Engineer: The binder covers a largely acidic surface of Orf85: one face of a helix, a neighboring strand, and a nonpolar patch of tryptophan and methionine.

The target sequence is: MKVKLFEESASKYLEDAINDFLEKEGPLTIEKIKYQVTPWDMGDSGLAFSALMIYEKYDRDEMNYEFKDVIDE

The starting antibody Fv is: VH: QVQLVQSGAEVKKPGSSVKVSCKASGYTFSVYGISWVRQAPGQGLEWMGRIILYYGTTNYAQKFQGRVTITADKSTSTAYMELSSLRSEDTAVYYCARNKHPFSSRIVLGYWGQGTTVTVSS VL: QSVLTQPPSASGTPGQRVTISCSGSSSKIGKYGINWYQQLPGTAPKLLIYDDDERDRGVPDRFSGSKSGTSASLAISGLQSEDEADYYCAAYDRHLEALVFGGGIKLTVL

The two are predicted to dock like this:
Amino acid sequence: MKVKLFEESASKYLEDAINDFLEKEGPLTIEKIKYQVTPWDMGDSGLAFSALMIYEKYDRDEMNYEFKDVIDE
Amino acid sequence: QVQLVQSGAEVKKPGSSVKVSCKASGYTFSVYGISWVRQAPGQGLEWMGRIILYYGTTNYAQKFQGRVTITADKSTSTAYMELSSLRSEDTAVYYCARNKHPFSSRIVLGYWGQGTTVTVSS
Amino acid sequence: QSVLTQPPSASGTPGQRVTISCSGSSSKIGKYGINWYQQLPGTAPKLLIYDDDERDRGVPDRFSGSKSGTSASLAISGLQSEDEADYYCAAYDRHLEALVFGGGIKLTVL
Repeated sequence: MKVKLFEESASKYLEDAINDFLEKEGPLTIEKIKYQVTPWDMGDSGLAFSALMIYEKYDRDEMNYEFKDVIDE
Repeated sequence: QVQLVQSGAEVKKPGSSVKVSCKASGYTFSVYGISWVRQAPGQGLEWMGRIILYYGTTNYAQKFQGRVTITADKSTSTAYMELSSLRSEDTAVYYCARNKHPFSSRIVLGYWGQGTTVTVSS
Repeated sequence: QSVLTQPPSASGTPGQRVTISCSGSSSKIGKYGINWYQQLPGTAPKLLIYDDDERDRGVPDRFSGSKSGTSASLAISGLQSEDEADYYCAAYDRHLEALVFGGGIKLTVL
């Protein structure tokens, strides 16, 4: 079980960051994504767009074993 | 008002190192990335690397990997770029630049320092 | 791996519309937007355009950006002598986690 935190300054940027992570990391299973938009004020004001992804990463041998079990049913 | 003030010009011998400072003011230092960009005489812009304190990350262009170190001191709101094993082709103006967007991994250089001339001569 | 190619120079006369080009080596180079920087002689670069077509604060609306395929363009309408500068396109390369600049283009106002 692993986690990845994403933070961006716009919803489109956050979406792109999540999709880039999924593309780069290859096969994984997403258990949960928690999304939050939080106001911030650091001399200027705006919104922080955050996501916490909880996921598992499978190696190829484990995926093949799992697929074989499902298919034999 | 966002301001980036860099250290003064330097003259260095080949084989030595240089450390350029970039003092930031007018914003929350830790949440914006700081990049370093250089420009050799008569040449184009060349991105060297960046630091984002909020994420605790640094990234370097492959060309400079192993020779450049980018650091920051939150207590003085100052970023540093150190380039080692200097050669004559490292003669350039070195700029620090702040990212436009907070928290972002994207690199959009919204604010620039005045530049620091580094001359490497033998 | 990503390369942004710009012609070395361009010219125009006051009042004209000029277009400055930037070509990527692949369609992926501009995935996160093309940025444009202006560098007046003897000064630091200045951000003009980000995300292909968004003007930075304080940039006159006679500067506009666009992107089609692997090519990006900066258009300058109502050309003025103060627009004589070097112009750089740039893109964020996710695989390198780096900013890639084009070679720059020197715009001369005749």

Analyst: All structures and outcomes here are computed predictions and may not reflect real binding. Numbering is sequential along each chain, not by an antibody scheme. Residues marked heavy or light are the binder's; the rest are the target's.

Engineer: Heavy Y55 hydrogen-bonds to the E7 backbone, and heavy S104 to E8. Would heavy Y55L with heavy S104E make the binder better?

Analyst: Probably, yes; this mutant becomes the running best. Heavy L55 has no steady contact, while heavy E104 hydrogen-bonds to S9 despite the like-charged E8 nearby. The binder shifts, pairing the backbones of heavy S105 and E7 but breaking heavy R106's salt bridge to D16. The new fit may explain the gain, though neither replacement is isolated.

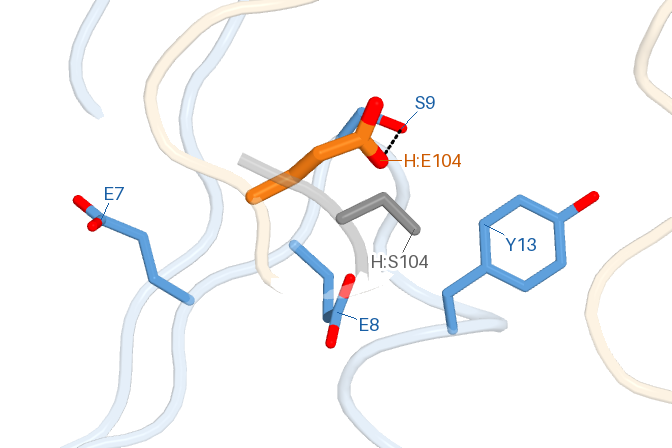
Heavy S104E near E7, E8 and S9, with the old side chain gray, the new one orange and target residues blue. The close-ups each come from a single predicted structure, whose polar contacts are dashed; the discussion ignores those that don't recur across predictions.

Engineer: Light R94 now forms a salt bridge with E8 and touches A17. How would you classify the effect of light R94Y?

Analyst: Predicted binding increases, and the replacement stays. The tyrosine lies against A17, D20 and F21, so a broad ring apparently suits this helix face better than a flexible, charged chain.

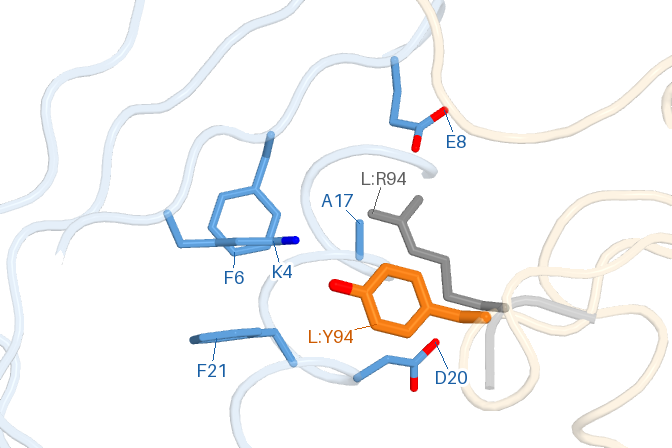
Light R94Y with E8, A17, D20 and F21.

Engineer: Heavy E104 sits against E8 and hydrogen-bonds to the side chain and backbone of S9. Does heavy E104F outperform the running best?

Analyst: No, it is predicted to underperform badly, so glutamate stays. No reliable bound arrangement emerges. Phenylalanine cannot make those hydrogen bonds, which is a plausible cause.

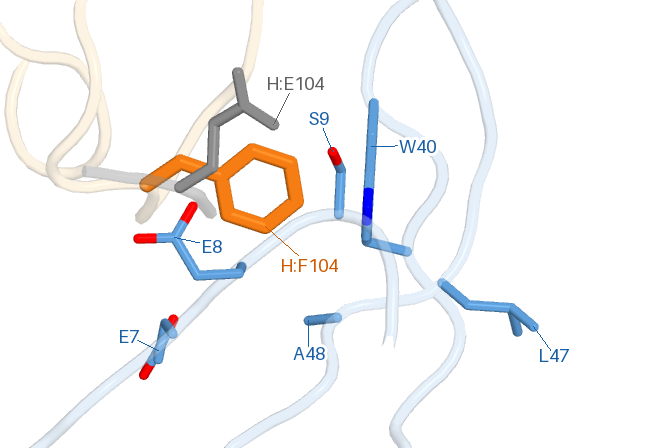
Heavy E104F with E8, S9 and W40.

Engineer: Heavy L55 grazes L5 and E7; light K31 touches D16 and pairs with D20. Does heavy L55Y with light K31R strengthen the hold?

Analyst: Yes, predicted binding strengthens, and both carry forward. Heavy Y55 hydrogen-bonds to E7 as heavy Y54 stops doing so. Light R31 keeps the D20 salt bridge and adds a hydrogen bond from its backbone to K12. Either replacement could be responsible.

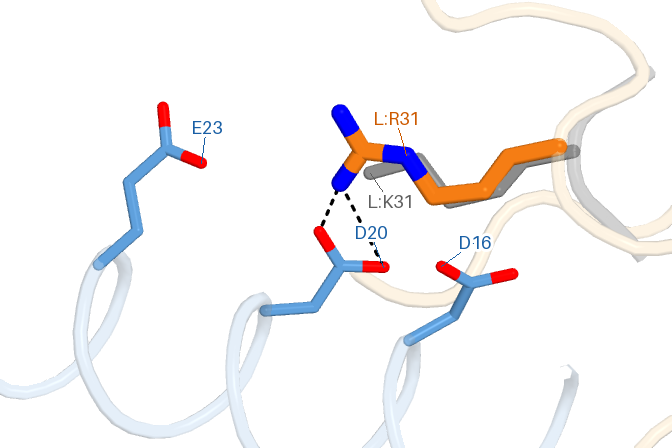
Light K31R with D16, D20 and E23.

Engineer: Heavy H101 rests on S9, and light Y94 on A17, D20 and F21. Is the mutant with heavy H101M and light Y94Q worse than the running best?

Analyst: Yes, far worse in prediction, so neither is kept. Heavy M101 retains S9 and reaches W40, but light Q94 touches only D20. Uncovering A17 and F21 probably hurts, although the methionine may share the blame.

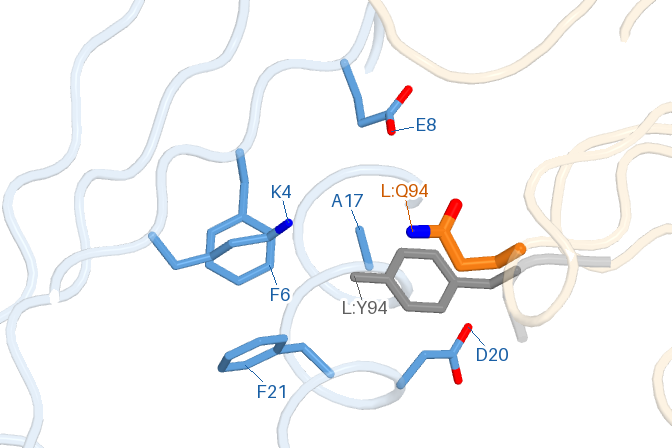
Light Y94Q with A17, D20 and F21.

Engineer: Heavy Y54 only brushes E7. Heavy S105 pairs backbones with E7 and hydrogen-bonds to E8. How do you rate heavy Y54H with heavy S105Q?

Analyst: Neutral, most likely; the running best stands. Heavy H54 also just brushes E7. Heavy Q105 trades the E8 bonds for contact with F6 and bonds to the L5 and E7 backbones, while heavy R106 gains a salt bridge to E8. The exchanges may cancel.

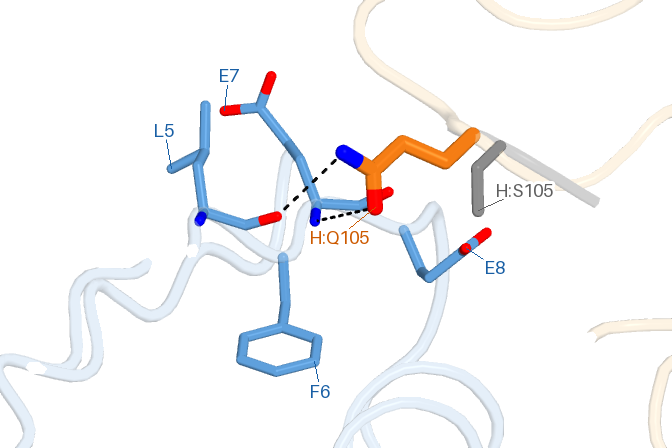
Heavy S105Q with L5, F6, E7 and E8.

Engineer: Heavy Y55 hydrogen-bonds to E7. Would those same replacements, heavy Y54H and heavy S105Q, make the binder better if joined by heavy Y55L?

Analyst: Probably, yes, and all three enter the running best. Heavy L55 hardly reaches E7, heavy H54 takes over the hydrogen bond, and heavy Q105 lies along F6 and E7. Only the leucine separates this mutant from the previous one, so it helps in this setting, perhaps by letting its neighbor approach E7.

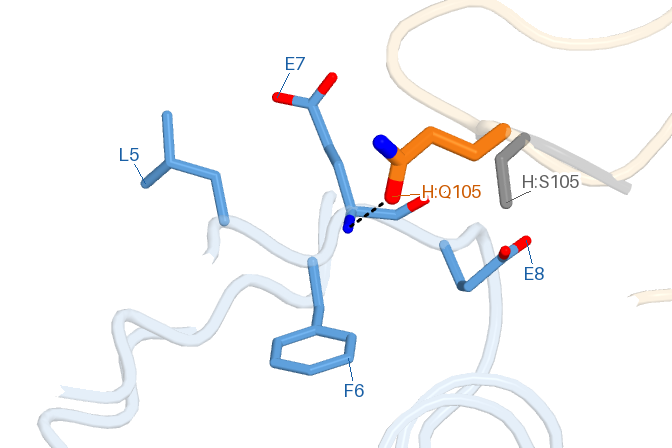
Heavy S105Q beside L5, F6, E7 and E8.

Engineer: Heavy R106 lies against E8 and Y13, hydrogen-bonds to S9, and bonds through its backbone to E8. Does heavy R106F leave binding increased, decreased or unchanged?

Analyst: Sharply decreased in the prediction, so arginine stays. Phenylalanine preserves the E8 and Y13 contacts but loses the S9 bond. Bulk seems insufficient here without hydrogen bonding and a positive charge beside the acidic strand.

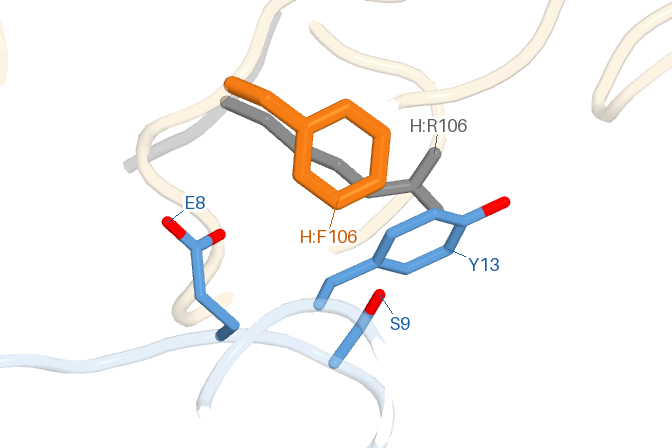
Heavy R106F with E8, S9 and Y13.

Engineer: Heavy T28 and heavy Y32 both touch M42. Is it fair to say that heavy T28L with heavy Y32L outperforms the running best?

Analyst: No, it is expected to underperform and is set aside. Heavy L28 still meets M42, but heavy L32 has no lasting contact. Methionine sits well against aromatic rings, so losing the tyrosine is the likelier cause.

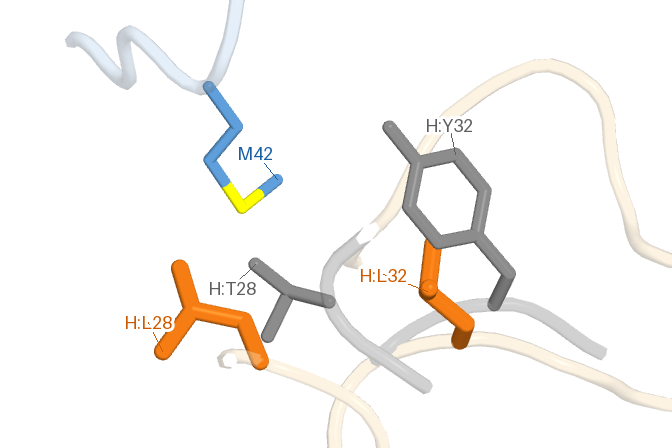
Heavy T28L and heavy Y32L with M42.

Engineer: Heavy R106 engages E8, S9 and Y13, light D51 hydrogen-bonds to Y13, and light H95 rests on K24. Do heavy R106Y, light D51G and light H95K together strengthen the hold?

Analyst: No, predicted binding gets much weaker, and none stays. Heavy Y106 lacks the S9 bond, light G51 scarcely meets Y13, and light Y32 loses Y13 and A17. Those losses presumably outweigh light K95's new salt bridge to E23.

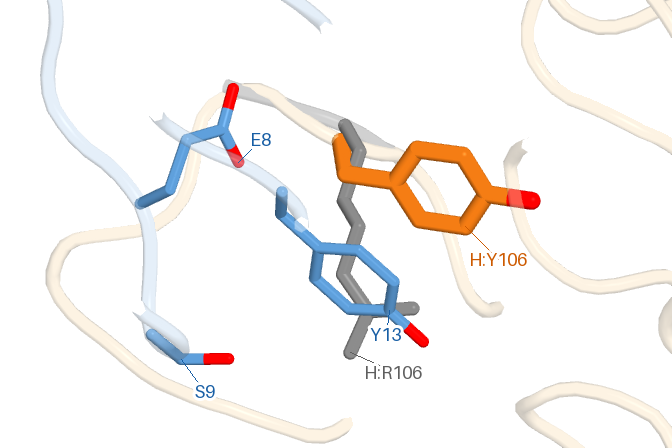
Heavy R106Y with E8, S9 and Y13.

Engineer: Light R31 forms salt bridges with D16 and D20, light Y94 covers A17, D20 and F21, and heavy R106 spans E8, S9 and Y13. Is the mutant with heavy R106P, light R31Q and light Y94K worse than the running best?

Analyst: Yes, it is predicted to be far worse and is dropped. Its placement is too uncertain to read contacts from. Removing both arginines and the ring could all matter, and proline lacks a backbone hydrogen to donate to E8.

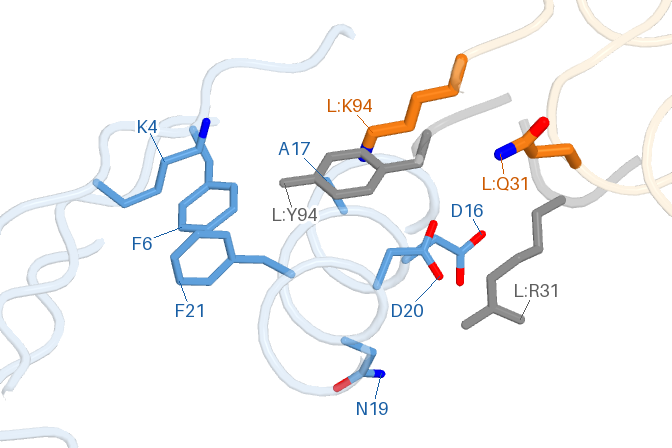
Light R31Q and light Y94K with D16, A17, D20 and F21.

Engineer: Heavy Q105 lies along F6 and E7, and light H95 against K24. Light Y32 covers Y13, D16 and A17 and hydrogen-bonds to D20. How do you rate heavy Q105S, light Y32R and light H95S together?

Analyst: Very harmful, most likely, so the running best holds. Light R32 forms salt bridges with D16 and D20 but leaves Y13 and A17. Both serines keep backbone bonds while giving up side-chain packing. Charge pairing apparently cannot repay the lost close fit.

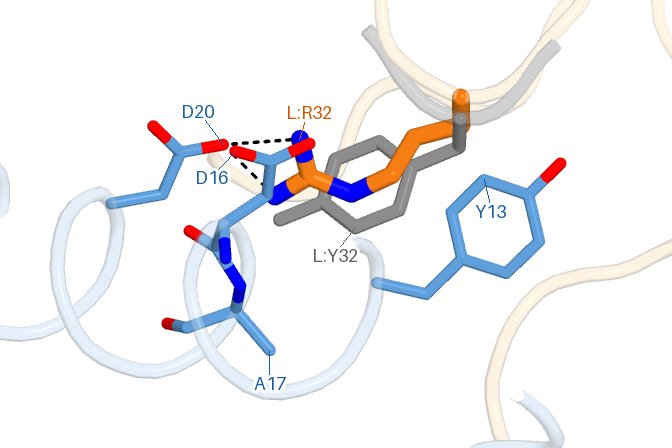
Light Y32R with Y13, D16, A17 and D20.

Engineer: Light K28 forms a salt bridge with E23, and light Y94 meets A17, D20 and F21. Would light K28Y with light Y94H make the binder better?

Analyst: Probably not; it looks worse and is not kept. Light Y28 finds no steady partner, the smaller ring of light H94 misses F21, and light D51 loses its bond to Y13. Any of these could contribute.

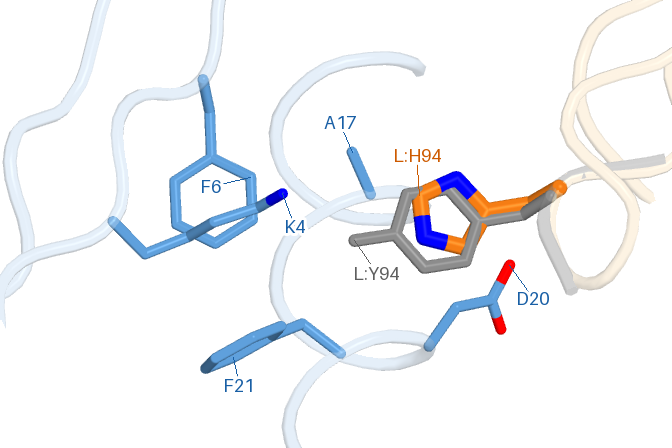
Light Y94H with A17, D20 and F21.

Engineer: Heavy Y32 touches M42, and heavy Q105 touches F6 and E7. How would you classify heavy Y32I with heavy Q105R?

Analyst: Computed binding decreases greatly, so neither carries forward. Heavy I32 only grazes M42. Heavy R105 keeps the backbone pairing with E7 but leaves F6 and comes near K4. Lost packing and repulsion between positive charges are both plausible causes.

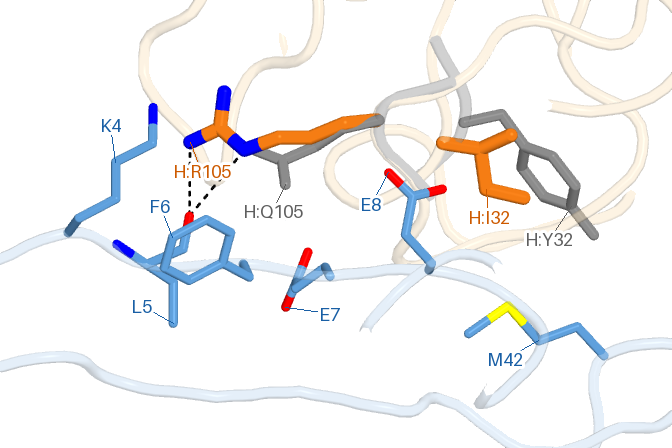
Heavy Q105R and heavy Y32I with K4, F6, E7 and M42.

Engineer: Heavy L55 just brushes E7, while heavy R106 contacts E8, S9 and Y13. Does heavy L55G with heavy R106E outperform the running best?

Analyst: No, it is predicted to fall far short and is discarded. There is no dependable model of the complex. Glutamate could repel E8, and glycine might loosen its own loop.

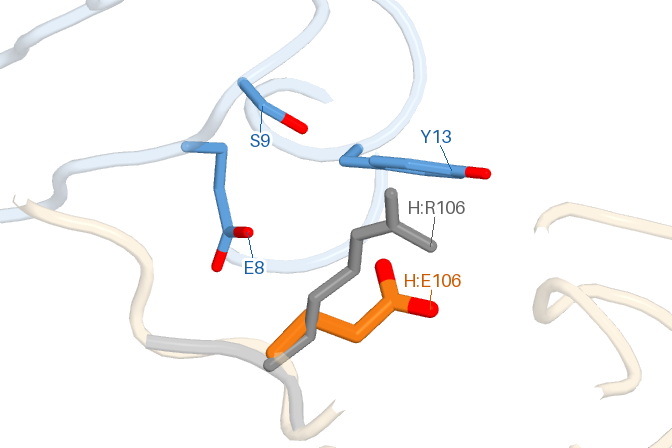
Heavy R106E with E8, S9 and Y13.

Engineer: Heavy E104 hydrogen-bonds to S9, heavy Q105 covers F6 and E7, and light H95 contacts K24. Do heavy E104A, heavy Q105T and light H95R strengthen the hold?

Analyst: No, modelled binding gets much weaker, and none is kept. Heavy A104 touches E8 instead of S9, heavy T105 bonds to E8 but leaves F6, and light R95 trades K24 for a salt bridge to E23. Losing S9 and F6 may be costly, but the effects cannot be separated.

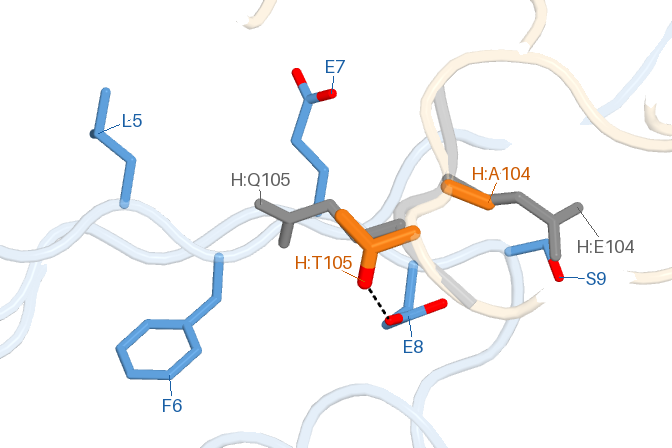
Heavy Q105T and heavy E104A with F6, E7, E8 and S9.

Engineer: Which design is best overall?

Analyst: The one with heavy Y54H, Y55L, S104E and S105Q, and light K31R and R94Y. It is predicted to bind far better than the start, with a confidently modelled interface.

Its sequence is: VH: QVQLVQSGAEVKKPGSSVKVSCKASGYTFSVYGISWVRQAPGQGLEWMGRIILHLGTTNYAQKFQGRVTITADKSTSTAYMELSSLRSEDTAVYYCARNKHPFEQRIVLGYWGQGTTVTVSS VL: QSVLTQPPSASGTPGQRVTISCSGSSSKIGRYGINWYQQLPGTAPKLLIYDDDERDRGVPDRFSGSKSGTSASLAISGLQSEDEADYYCAAYDYHLEALVFGGGIKLTVL

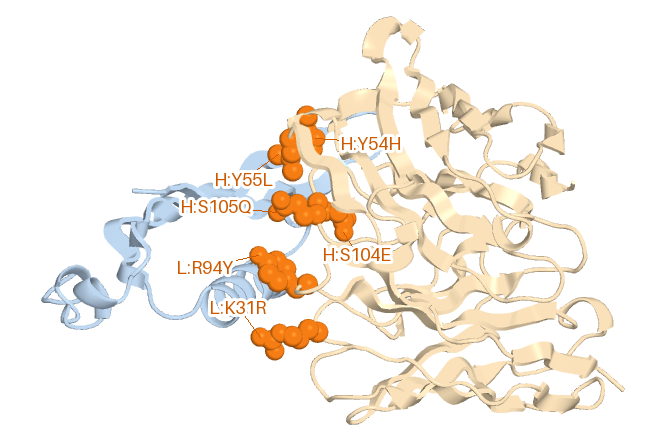
The whole final complex, with the target pale blue, the binder pale orange and side chains that differ from the start as orange spheres.

Engineer: What does this target want from a binder?

Analyst: Along the strand, the predictions favor a polar heavy CDR3 segment: glutamate at heavy 104 for S9, glutamine at heavy 105 along F6 and E7, and arginine at heavy 106 across E8, S9 and Y13. Nearby, heavy H54 bonds to E7 with leucine beside it. Heavy Y32, P102 and F103 cover the W40 and M42 patch, though the last two are never varied.

On the helix, they favor tyrosines at light 32 and 94, positive side chains at light 28 and 31 for E23, D16 and D20, light D51 for Y13, and light H95 against K24. Single replacements make the clearest case for heavy E104, heavy R106 and light Y94; the rest draws on combined changes and contacts.

The predictions disfavor losing the S9 hydrogen bonds, removing heavy R106's charge, placing a positive charge near K4, and trading well-seated aromatic rings for smaller side chains or extra salt bridges.